Minibinder design against a glutathione S-transferase family protein

The site on this target, a glutathione S-transferase family protein from Alphaproteobacteria, asks a binder to satisfy two kinds of chemistry at once. Prolines, methionines, threonines and aromatic rings form a largely nonpolar surface, while a cluster of acidic side chains and some arginines lie alongside it. A binder has to cover the nonpolar part closely without leaving the polar groups short of partners.

Target sequence: MQARHCRTRRTCVAPGQGFHDGKISHARTRRLLPRKIKPPAGSGNHPGPSGIRGRLLICTYGPRNQQLTQDKTMLFYDADNPTPNVMPVRMFIHERDGLALDTTIISLAELENRGRNYRETVNRRGEVPALRGQDGQVITEIIAICEYLDEKATGGRSLIGDTPEHRAHVRMWTRRVDLEIAQPVVAWWRGSSDAEDFYMGYRTLAPEAQRFHRLLAEQGMNMLDEEMEARHYICGDKMMLADILLFGTMFTMSMTGAWINNPNRKNLAAWSERMRVSGSARAALTSLAGAKDSLA

Starting binder, 84 residues: MDEEFKAGISFLILMANKKARKLYKKAKKAKSFDEFIELFEELLIAIAEKNPDLAIEFGKEFDKSGPKDLEEAKKFLKEILKNL

A model of the two together, with the target as the first chain:
């Protein structure tokens, strides 16, 4: 409904909530139950109950001003803790002026994201974050969610760029830090025994590839450290989506391996501290629903 | 209690540290204060193996709270996870 700039500070921490939370060991062979049982989504195909679609056309093709209104308030599906996947979106929402949206918490601790209701009504992949846009469609992927939010915001400074040249620059850096740093770090962690409970049965786990993923991430961070000489932020003198994605992801991922926060990368270390004390990073430490109660 | 600390500890005990996650679940189910204290000390050790500064701070926050019985100790754990 309204944006806020409540701020708290923080150090870099916290993990990726990729697919699952917790218990995935053996799920793939599973299942202990013989199963002819259920057809997973089988017929469900993609979103939306297809049968409802058919019935809607028969019964209720109706006014666009009631059921099909495209002006519904956006709804952000947040997690019950600032995971690497939701932290960037929380930060984006706090940093971007001119947003109005509702939020709700999906309990990762209780595996609500893997439940039938969430998967059938919001995100078939069972993942957070997700955003229900004004047209009722659900958008996933941090970068896609944030770009949509930037384009829906009214007024304020764009965090993705407001000319073709600026957007290309911000997109280039956002993809660089995602592909060369954030994703390799997450892949490294997914190969650890600490992550096993979350991903068994949902992703291929490759413990033997951890060293390779770490080397890729270290190379990416070394290159970025050099490229940030004389720059306060990844894209220049202002915080943009690239900064939010990288810091929000690495906020907790850095706690999973001491090798990740190397103080010899002086430019990145200074950047990380600058991001940690920012108002949007501090505000993102609590859920948007919880922060709403404390807003003035 | 500092929100950065709460975020970091909750991430470790809910998600990132398998040993800590198991010990946290056991401490929540403790049937006596003595059992809780033993499990909490093991939890601090498990956290300290990879995150010693957070383990130290967690122990300090527990001491500041000063739980005197099982109910107060379980309340301390609940407060750590609030409003994240």
């Amino acid at each position: 409904m309204q944006a806020r700039h409540c701020r708290t500070r923080r150090t870099c921490v916290a993990p990726g909530q990729g697919f699952h939370d917790g218990k995935i060991s053996h799920a793939r062979t599973r299942r202990l139950l013989p199963r002819k049982i259920k057809p997973p989504a089988g017929s469900g195909n993609h979103p939306g109950p297809s049968g409802i679609r058919g019935r809607l056309l028969i019964c209720t093709y109706g006014p666009r001003n009631q059921q099909l209104t495209q002006d519904k308030t956006m709804l952000f599906y947040d997690a019950d803790n600032p995971t690497p996947n939701v932290m960037p979106v929380r930060m984006f929402i706090h940093e971007r002026d001119g947003l109005a949206l509702d939020t709700t918490i999906i309990s990762l601790a209780e595996l609500e994201n893997r439940g039938r209701n969430y998967r059938e009504t919001v995100n078939r992949r069972g993942e957070v974050p997700a955003l229900r846009g004004q047209d009722g469609q659900v958008i996933t992927e941090i970068i896609a969610i944030c770009e949509y939010l930037d384009e829906k915001a009214t007024g304020g400074r764009s965090l993705i760029g407001d000319t073709p040249e600026h957007r290309a620059h911000v997109r280039m850096w956002t993809r660089r830090v995602d592909l060369e740093i954030a994703q390799p770090v997450v892949a490294w962690w997914r190969g650890s025994s600490d992550a096993e409970d979350f991903y068994m049965g949902y992703r291929t786990l490759a413990p033997e590839a951890q060293r390779f993923h770490r080397l890729l991430a270290e190379q990416g961070m070394n290159m970025l450290d050099e490229e940030m000489e004389a720059r306060h932020y990844i894209c220049g003198d202002k915080m943009m989506l690239a900064d939010i994605l990288l810091f929000g992801t690495m906020f907790t991922m850095s706690m999973t391996g001491a090798w990740i926060n190397n103080p010899n990368r002086k430019n990145l270390a200074a950047w990380s501290e600058r991001m940690r004390v920012s108002g949007s990073a501090r505000a993102a430490l609590t859920s948007l629903a919880g922060a709403k109660d404390s807003l003035a | 209690m500092d929100e950065e600390f709460k975020a970091g500890i909750s991430f470790l005990i809910l998600m990132a540290n398998k040993k800590a996650r198991k010990l946290y679940k056991k401490a929540k189910k403790a049937k006596s204060f003595d059992e809780f204290i033993e499990l909490f000390e093991e939890l601090l050790i498990a956290i300290a193996e990879k995150n010693p500064d957070l383990a130290i701070e967690f122990g300090k926050e527990f001491d500041k709270s000063g739980p005197k019985d099982l109910e107060e100790a379980k309340k301390f754990l609940k407060e750590i996870l609030k409003n994240l």

All structures and changes in binding described here are predictions from a computational model, and none has been observed in an experiment.

In the starting design, the binder's first helix lies across the nonpolar surface, which includes target P82, F251, T252, M255 and L285. Binder K18, R21 and K50 pair with the acidic cluster of target D194, E196 and D197, and binder E4 pairs with target R276. Each design below makes one mutation in the incumbent, the best design up to that point, and is compared with it.

Design 1. A16S is predicted to render the binder less potent at binding the target. Binder A16, in the first helix, only grazes target W189, D194 and T256. Serine makes fuller contact with W189, but the binder moves, and the hydrogen bond from its N51 to the backbone of target M255 is lost. Binder D2 gains a salt bridge to target R282 and binder E4 reaches target F251, evidently without making up the difference. A hydroxyl beside a tryptophan ring may cost more to take out of water than it earns. The starting design remains the incumbent.

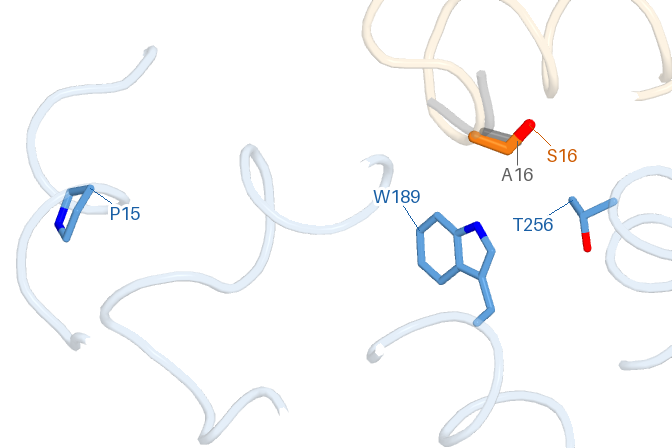
A16S near target W189 and T256, with the old side chain in gray, the new one in orange and target residues in blue. Throughout, dashed lines are the polar contacts of just the one model drawn; only those that persist from model to model count as bonds in the text.

Design 2. Should A7Y be adopted, the target is expected to be held more tightly. Binder A7, in the first helix, touches target P82, F251 and L285. Tyrosine keeps these neighbours, extends to target M87 and T252, and forms a hydrogen bond with T252. The likely explanation is that the ring fills nonpolar space that a methyl group leaves empty, while the hydroxyl finds a polar partner. As the binder resettles, its D2 pairs with target R282, its E4 meets target F251 and its S10 meets target P82. This design becomes the incumbent.

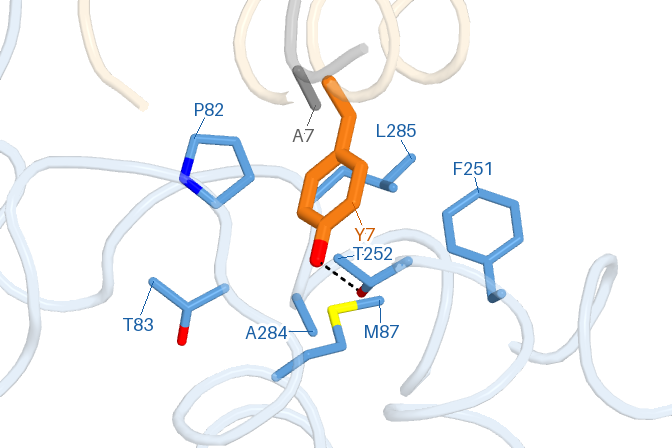
A7Y among target P82, M87, F251, T252 and L285.

Design 3. Should the binder carry F11M, its predicted affinity for the target will fall. Binder F11, one helical turn beyond Y7, spreads across target P82, P84, T252, M253, M255 and T256. Methionine retains much of this but no longer reaches P84 or T256. The binder shifts, gaining a backbone hydrogen bond between its N83 and target S287 and losing the one between its A16 backbone and target W189. A broad, rigid ring probably covers this patch better than a thin, flexible chain does. F11 stays.

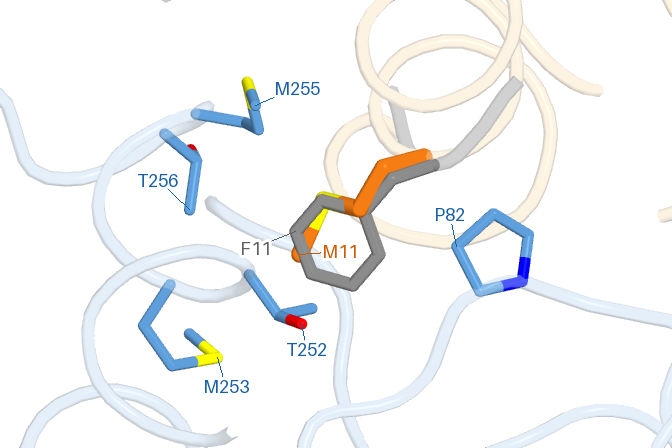
F11M beside target P82, T252, M253, M255 and T256, with the old binder laid onto the new pose.

Design 4. Per the model, E3I probably leaves recognition of the target intact. Binder E3, near the start of the first helix, rests against target L285, and isoleucine does the same. The binder moves enough to bring its R21 against target D197 and its N83 against target G290, with no clear net effect. A nonpolar side chain might seem a better match for leucine, but the carbon stem of glutamate apparently serves as well. The incumbent keeps E3.

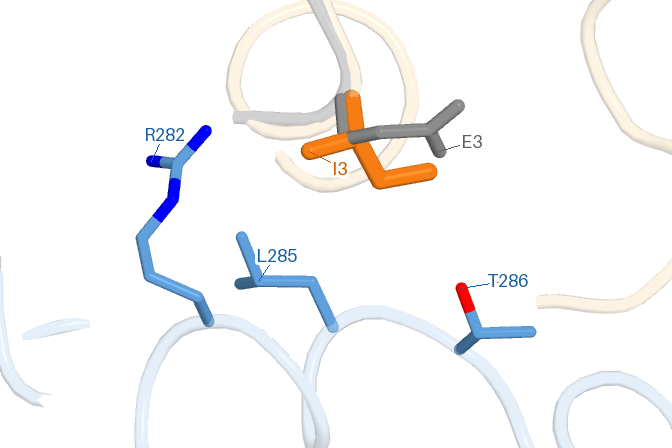
E3I near target R282, L285 and T286.

Design 5. L54F renders the binder much less potent at binding the target, by the model's estimate. Binder L54 belongs to the fourth helix and has only a glancing contact with target M255. Phenylalanine presses against M255, and the binder is displaced. Its M15 gains target W189, but its F11 leaves target P84, its L12 leaves target T256, and its A16 backbone loses the hydrogen bond to W189. The larger ring seems to act as a wedge, making a contact of its own at the expense of the first helix. L54 is retained.

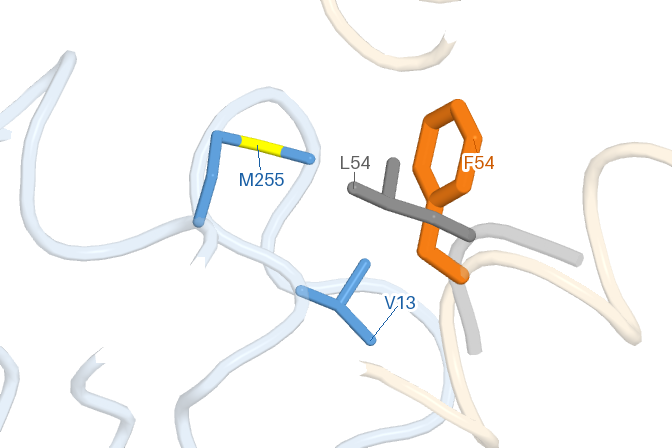
L54F near target V13 and M255, with the old binder laid onto the new pose.

Design 6. Should S10G be adopted, the model expects the target to be held more tightly. Binder S10, in the first helix, lies against target P82, which glycine only brushes. Elsewhere, binder N83 gains a backbone hydrogen bond with target S287 and a contact with target G290, while binder M15 loses touch with target N81. Glycine usually destabilizes a helix, and the local contacts do not account for the gain. Removing the side chain may relieve crowding or spare a hydroxyl from sitting against the proline ring. This design, with Y7 and G10, becomes the incumbent.

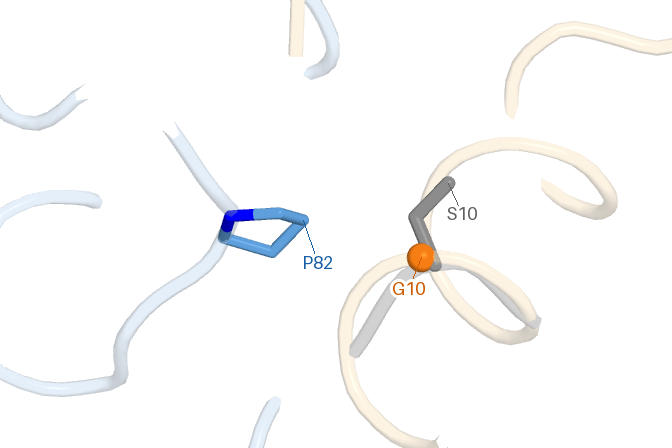
S10G beside target P82.

Design 7. Should the binder carry Y7A, its computed affinity for the target will fall. Back at alanine, binder position 7 touches only target F251 and L285, giving up P82, M87, T252 and the hydrogen bond. Binder F11 also loses target P82 and M255, and binder L12 loses target T256. New contacts from binder L14, A16 and L84 do not compensate. Tyrosine is thus favored with either serine or glycine at position 10, and it may help seat its neighbours as well as fill its own pocket. Y7 stays.

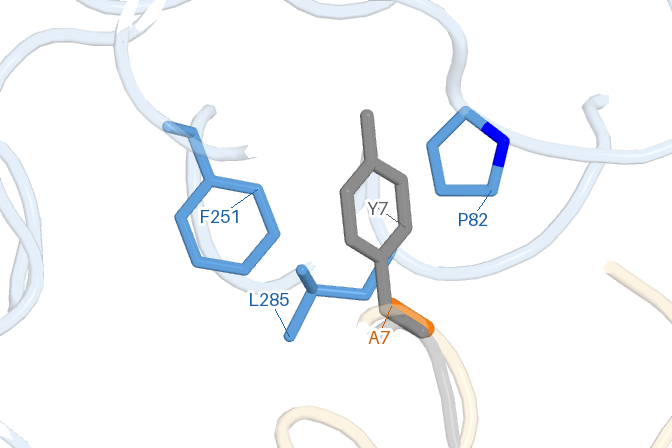
Y7A beside target P82, F251 and L285, with the old binder laid onto the new pose.

Design 8. Per the model, G8V probably impairs recognition of the target, and by a wide margin. Binder G8, in the first helix, makes only faint contact with target M255. Valine meets both M255 and F251 on the target, but the binder shifts. Its M15 picks up target N81, while its F11 loses target P84 and M253 and its L12 loses target T256. The helix appears to pass so close to the target here that a branched side chain props it away from the surface. The incumbent keeps G8.

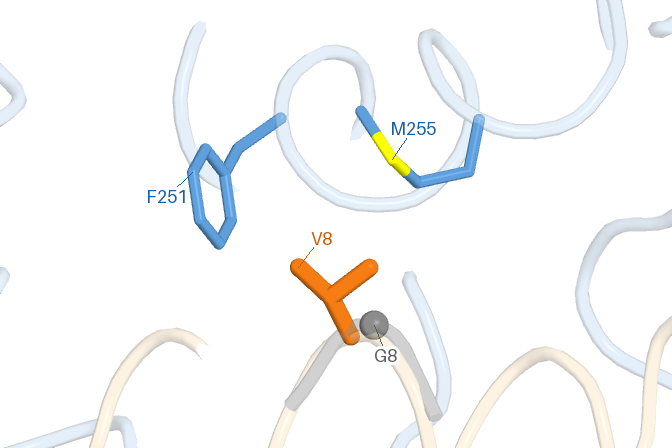
G8V against target F251 and M255, with the old binder laid onto the new pose.

Design 9. G8A is predicted to render the binder less potent at binding the target. The methyl group turns the faint contact with target M255 into a full one. Again the binder moves, its M15 gains target N81 and its F11 loses target P84. The penalty is smaller than with valine, as would be expected if room is the limitation. Even alanine's greater preference for helices does not make up for it, and G8 is kept.

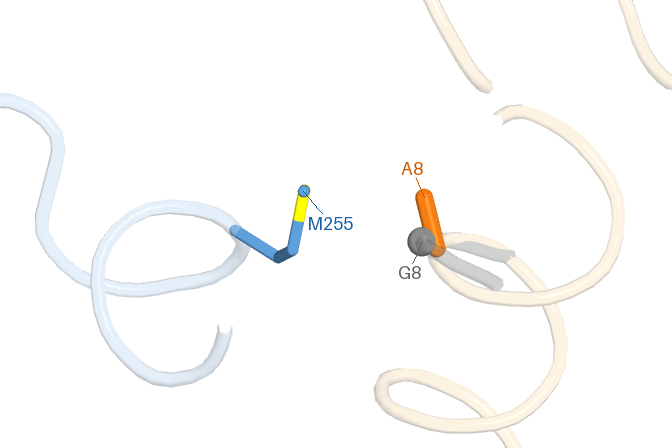
G8A against target M255.

Design 10. Should G8S be adopted, the prediction is that the target will be held far more weakly. Serine also sits against target M255 and moves the binder. Binder F11 loses target M253, binder L12 trades target T256 for M255, and binder M15 trades target T83 for N81. Serine is only a little larger than alanine yet fares much worse, which suggests that a hydroxyl in this nonpolar gap adds a cost beyond that of bulk. The incumbent is unchanged.

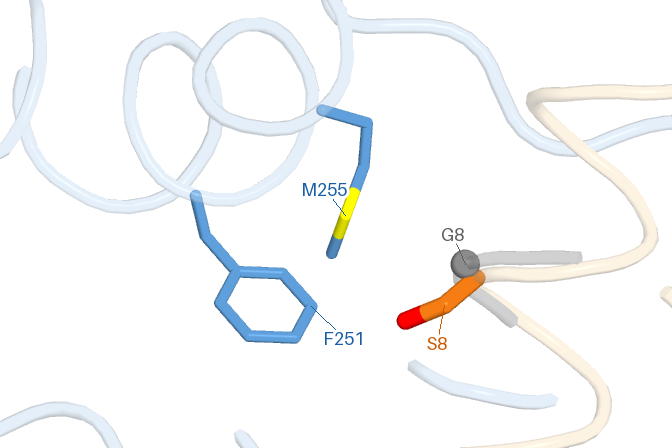
G8S near target F251 and M255.

Design 11. Should the binder carry K18R, its modelled affinity for the target will hold about steady. Binder K18, in the second helix, forms salt bridges with target E196 and D197, lies against target D194 and hydrogen-bonds to it through the backbone. Arginine keeps the D194 interactions and the E196 bridge, and still touches D197 without bridging to it. Either long, positive side chain seems to suit this acidic cluster. With no clear gain, K18 stays.

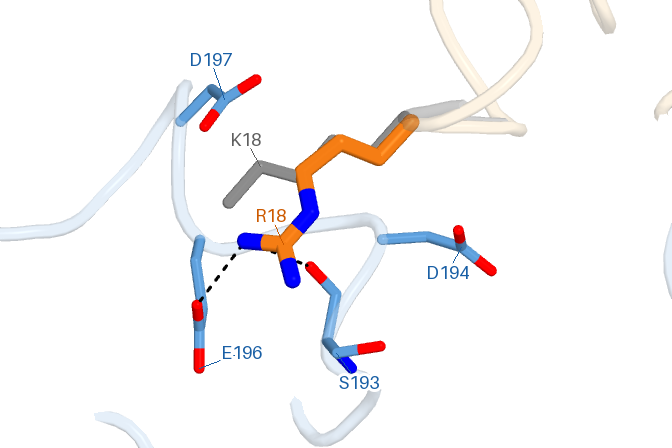
K18R among target S193, D194, E196 and D197, with the old binder laid onto the new pose.

Design 12. Per the model, G10V probably impairs recognition of the target. Valine restores the close contact with target P82 that glycine lacks. The binder shifts, and its L84 gains a backbone hydrogen bond with target S287, so the contacts alone do not explain the decline. Since both polar serine and nonpolar valine do worse than glycine, bulk beside the proline is a more plausible cause than polarity alone. G10 is retained.

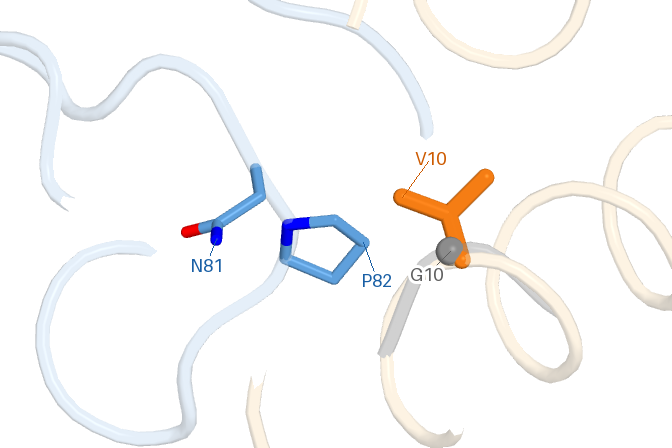
G10V beside target N81 and P82, with the old binder laid onto the new pose.

Design 13. E3K is predicted to render the binder neither more nor less potent at binding the target. Lysine leans on target L285 just as glutamate does, and the rest of the interface is unchanged. Acidic, nonpolar and basic residues have now performed about equally at binder position 3, which suggests that its side chain points largely toward solvent. The incumbent keeps E3.

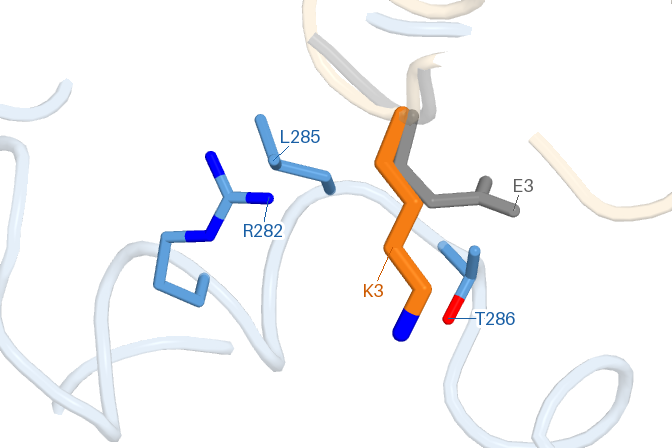
E3K near target R282, L285 and T286.

Design 14. Should L14Q be adopted, the target is expected to be held more weakly. Binder L14, late in the first helix, rests on target N81 and hydrogen-bonds to it through the backbone. Glutamine keeps the contact but not the bond. Further along, binder A16 loses its backbone hydrogen bond to target W189, and both the K18 side-chain contact and the R21 hydrogen bond from the binder to target D194 disappear. Pairing one amide with another brings no benefit here, and leucine may help hold this stretch of the binder in place. L14 stays.

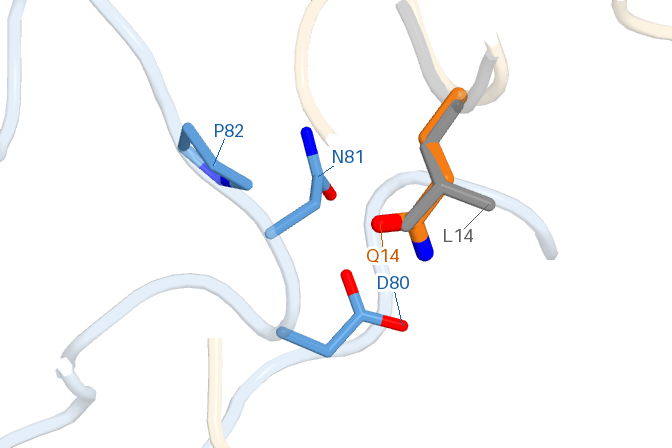
L14Q beside target D80, N81 and P82.

Design 15. Should the binder carry E4R, its predicted affinity for the target will fall. Binder E4, early in the first helix, touches target F251 and forms a salt bridge with target R276. Arginine reaches the same residues but places a positive charge next to R276, and this switch from attraction to repulsion is the likeliest cause. Binder M15 also exchanges target T83 for N81, binder A16 touches target W189 but loses its hydrogen bond, and binder K18 loses side-chain contact with target D194. E4 is kept.

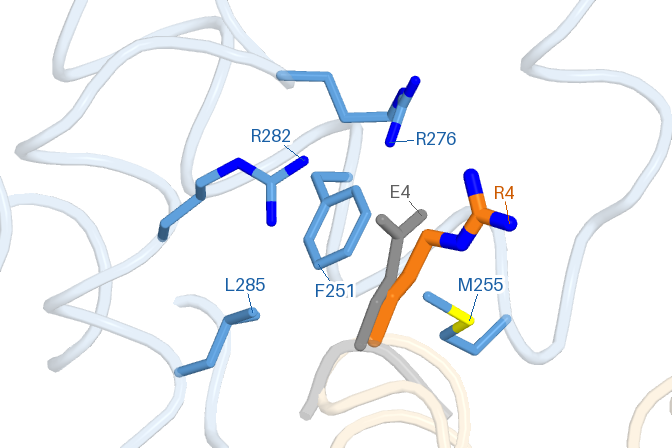
E4R near target F251, R276, R282 and L285.

Design 16. Per the model, L12E probably impairs recognition of the target severely. Binder L12, in the first helix, lies against target T256, whereas glutamate leaves T256 and only skims target M255. The binder shifts, bringing its Y7 to M255 but costing its F11 the contact with target P84 and its N51 the hydrogen bond to the M255 backbone. A carboxylate with no positive partner is probably too costly to bury in this nonpolar region. The incumbent keeps L12.

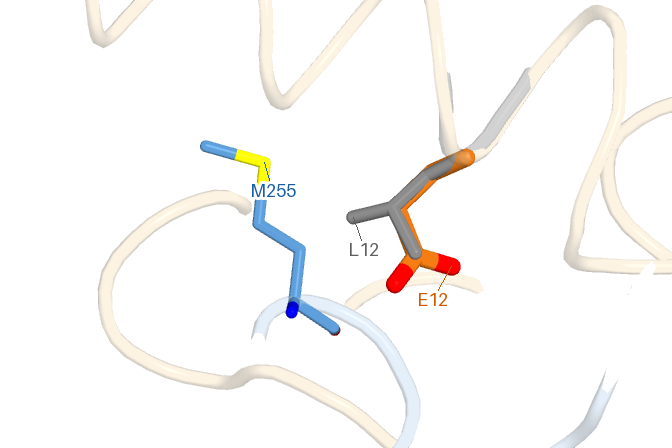
L12E near target M255, with the old binder laid onto the new pose.

The best design overall is design 6, which carries A7Y and S10G. It is predicted to bind far better than the starting design, and the model is confident of its interface.

Final sequence: MDEEFKYGIGFLILMANKKARKLYKKAKKAKSFDEFIELFEELLIAIAEKNPDLAIEFGKEFDKSGPKDLEEAKKFLKEILKNL

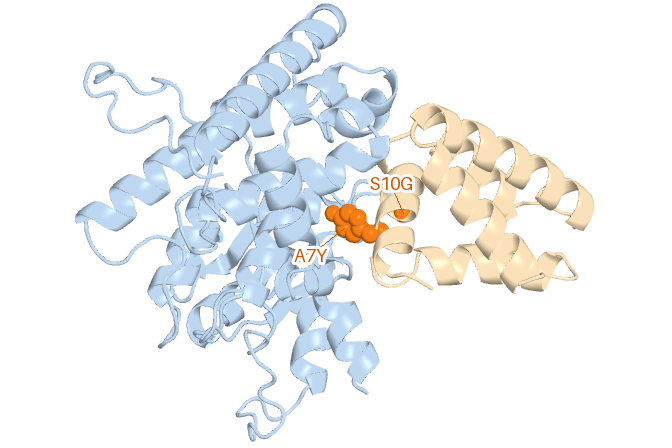
The final complex, with the target in pale blue, the binder in pale orange and the side chains that differ from the start shown as orange spheres.

The predictions favor a binder whose first helix fits closely over the target's nonpolar surface, with large and small residues in the right places. Tyrosine at binder position 7 fills the space among target P82, M87, F251, T252 and L285 and hydrogen-bonds to T252. Phenylalanine at 11 covers the adjoining patch from target P84 to T256. Leucine is preferred at 12 and 14, and alanine at 16, over the polar replacements tried. Glycine is favored at 8 and 10, where the helix passes target M255 and P82.

Around this core, the predictions favor glutamate at binder position 4, opposite target R276, and lysine or arginine at 18, facing the acidic cluster. Binder R21 and K50 also pair with that cluster, and M15, N51, N83 and L84 make further contacts, though none of these was varied. Position 3 tolerates quite different side chains. The changes to avoid are a smaller side chain at 7, a slimmer one at 11, a positive charge at 4, a negative charge at 12, and added bulk at 8, 10 or 54, where a closer local contact comes with weaker predicted binding overall.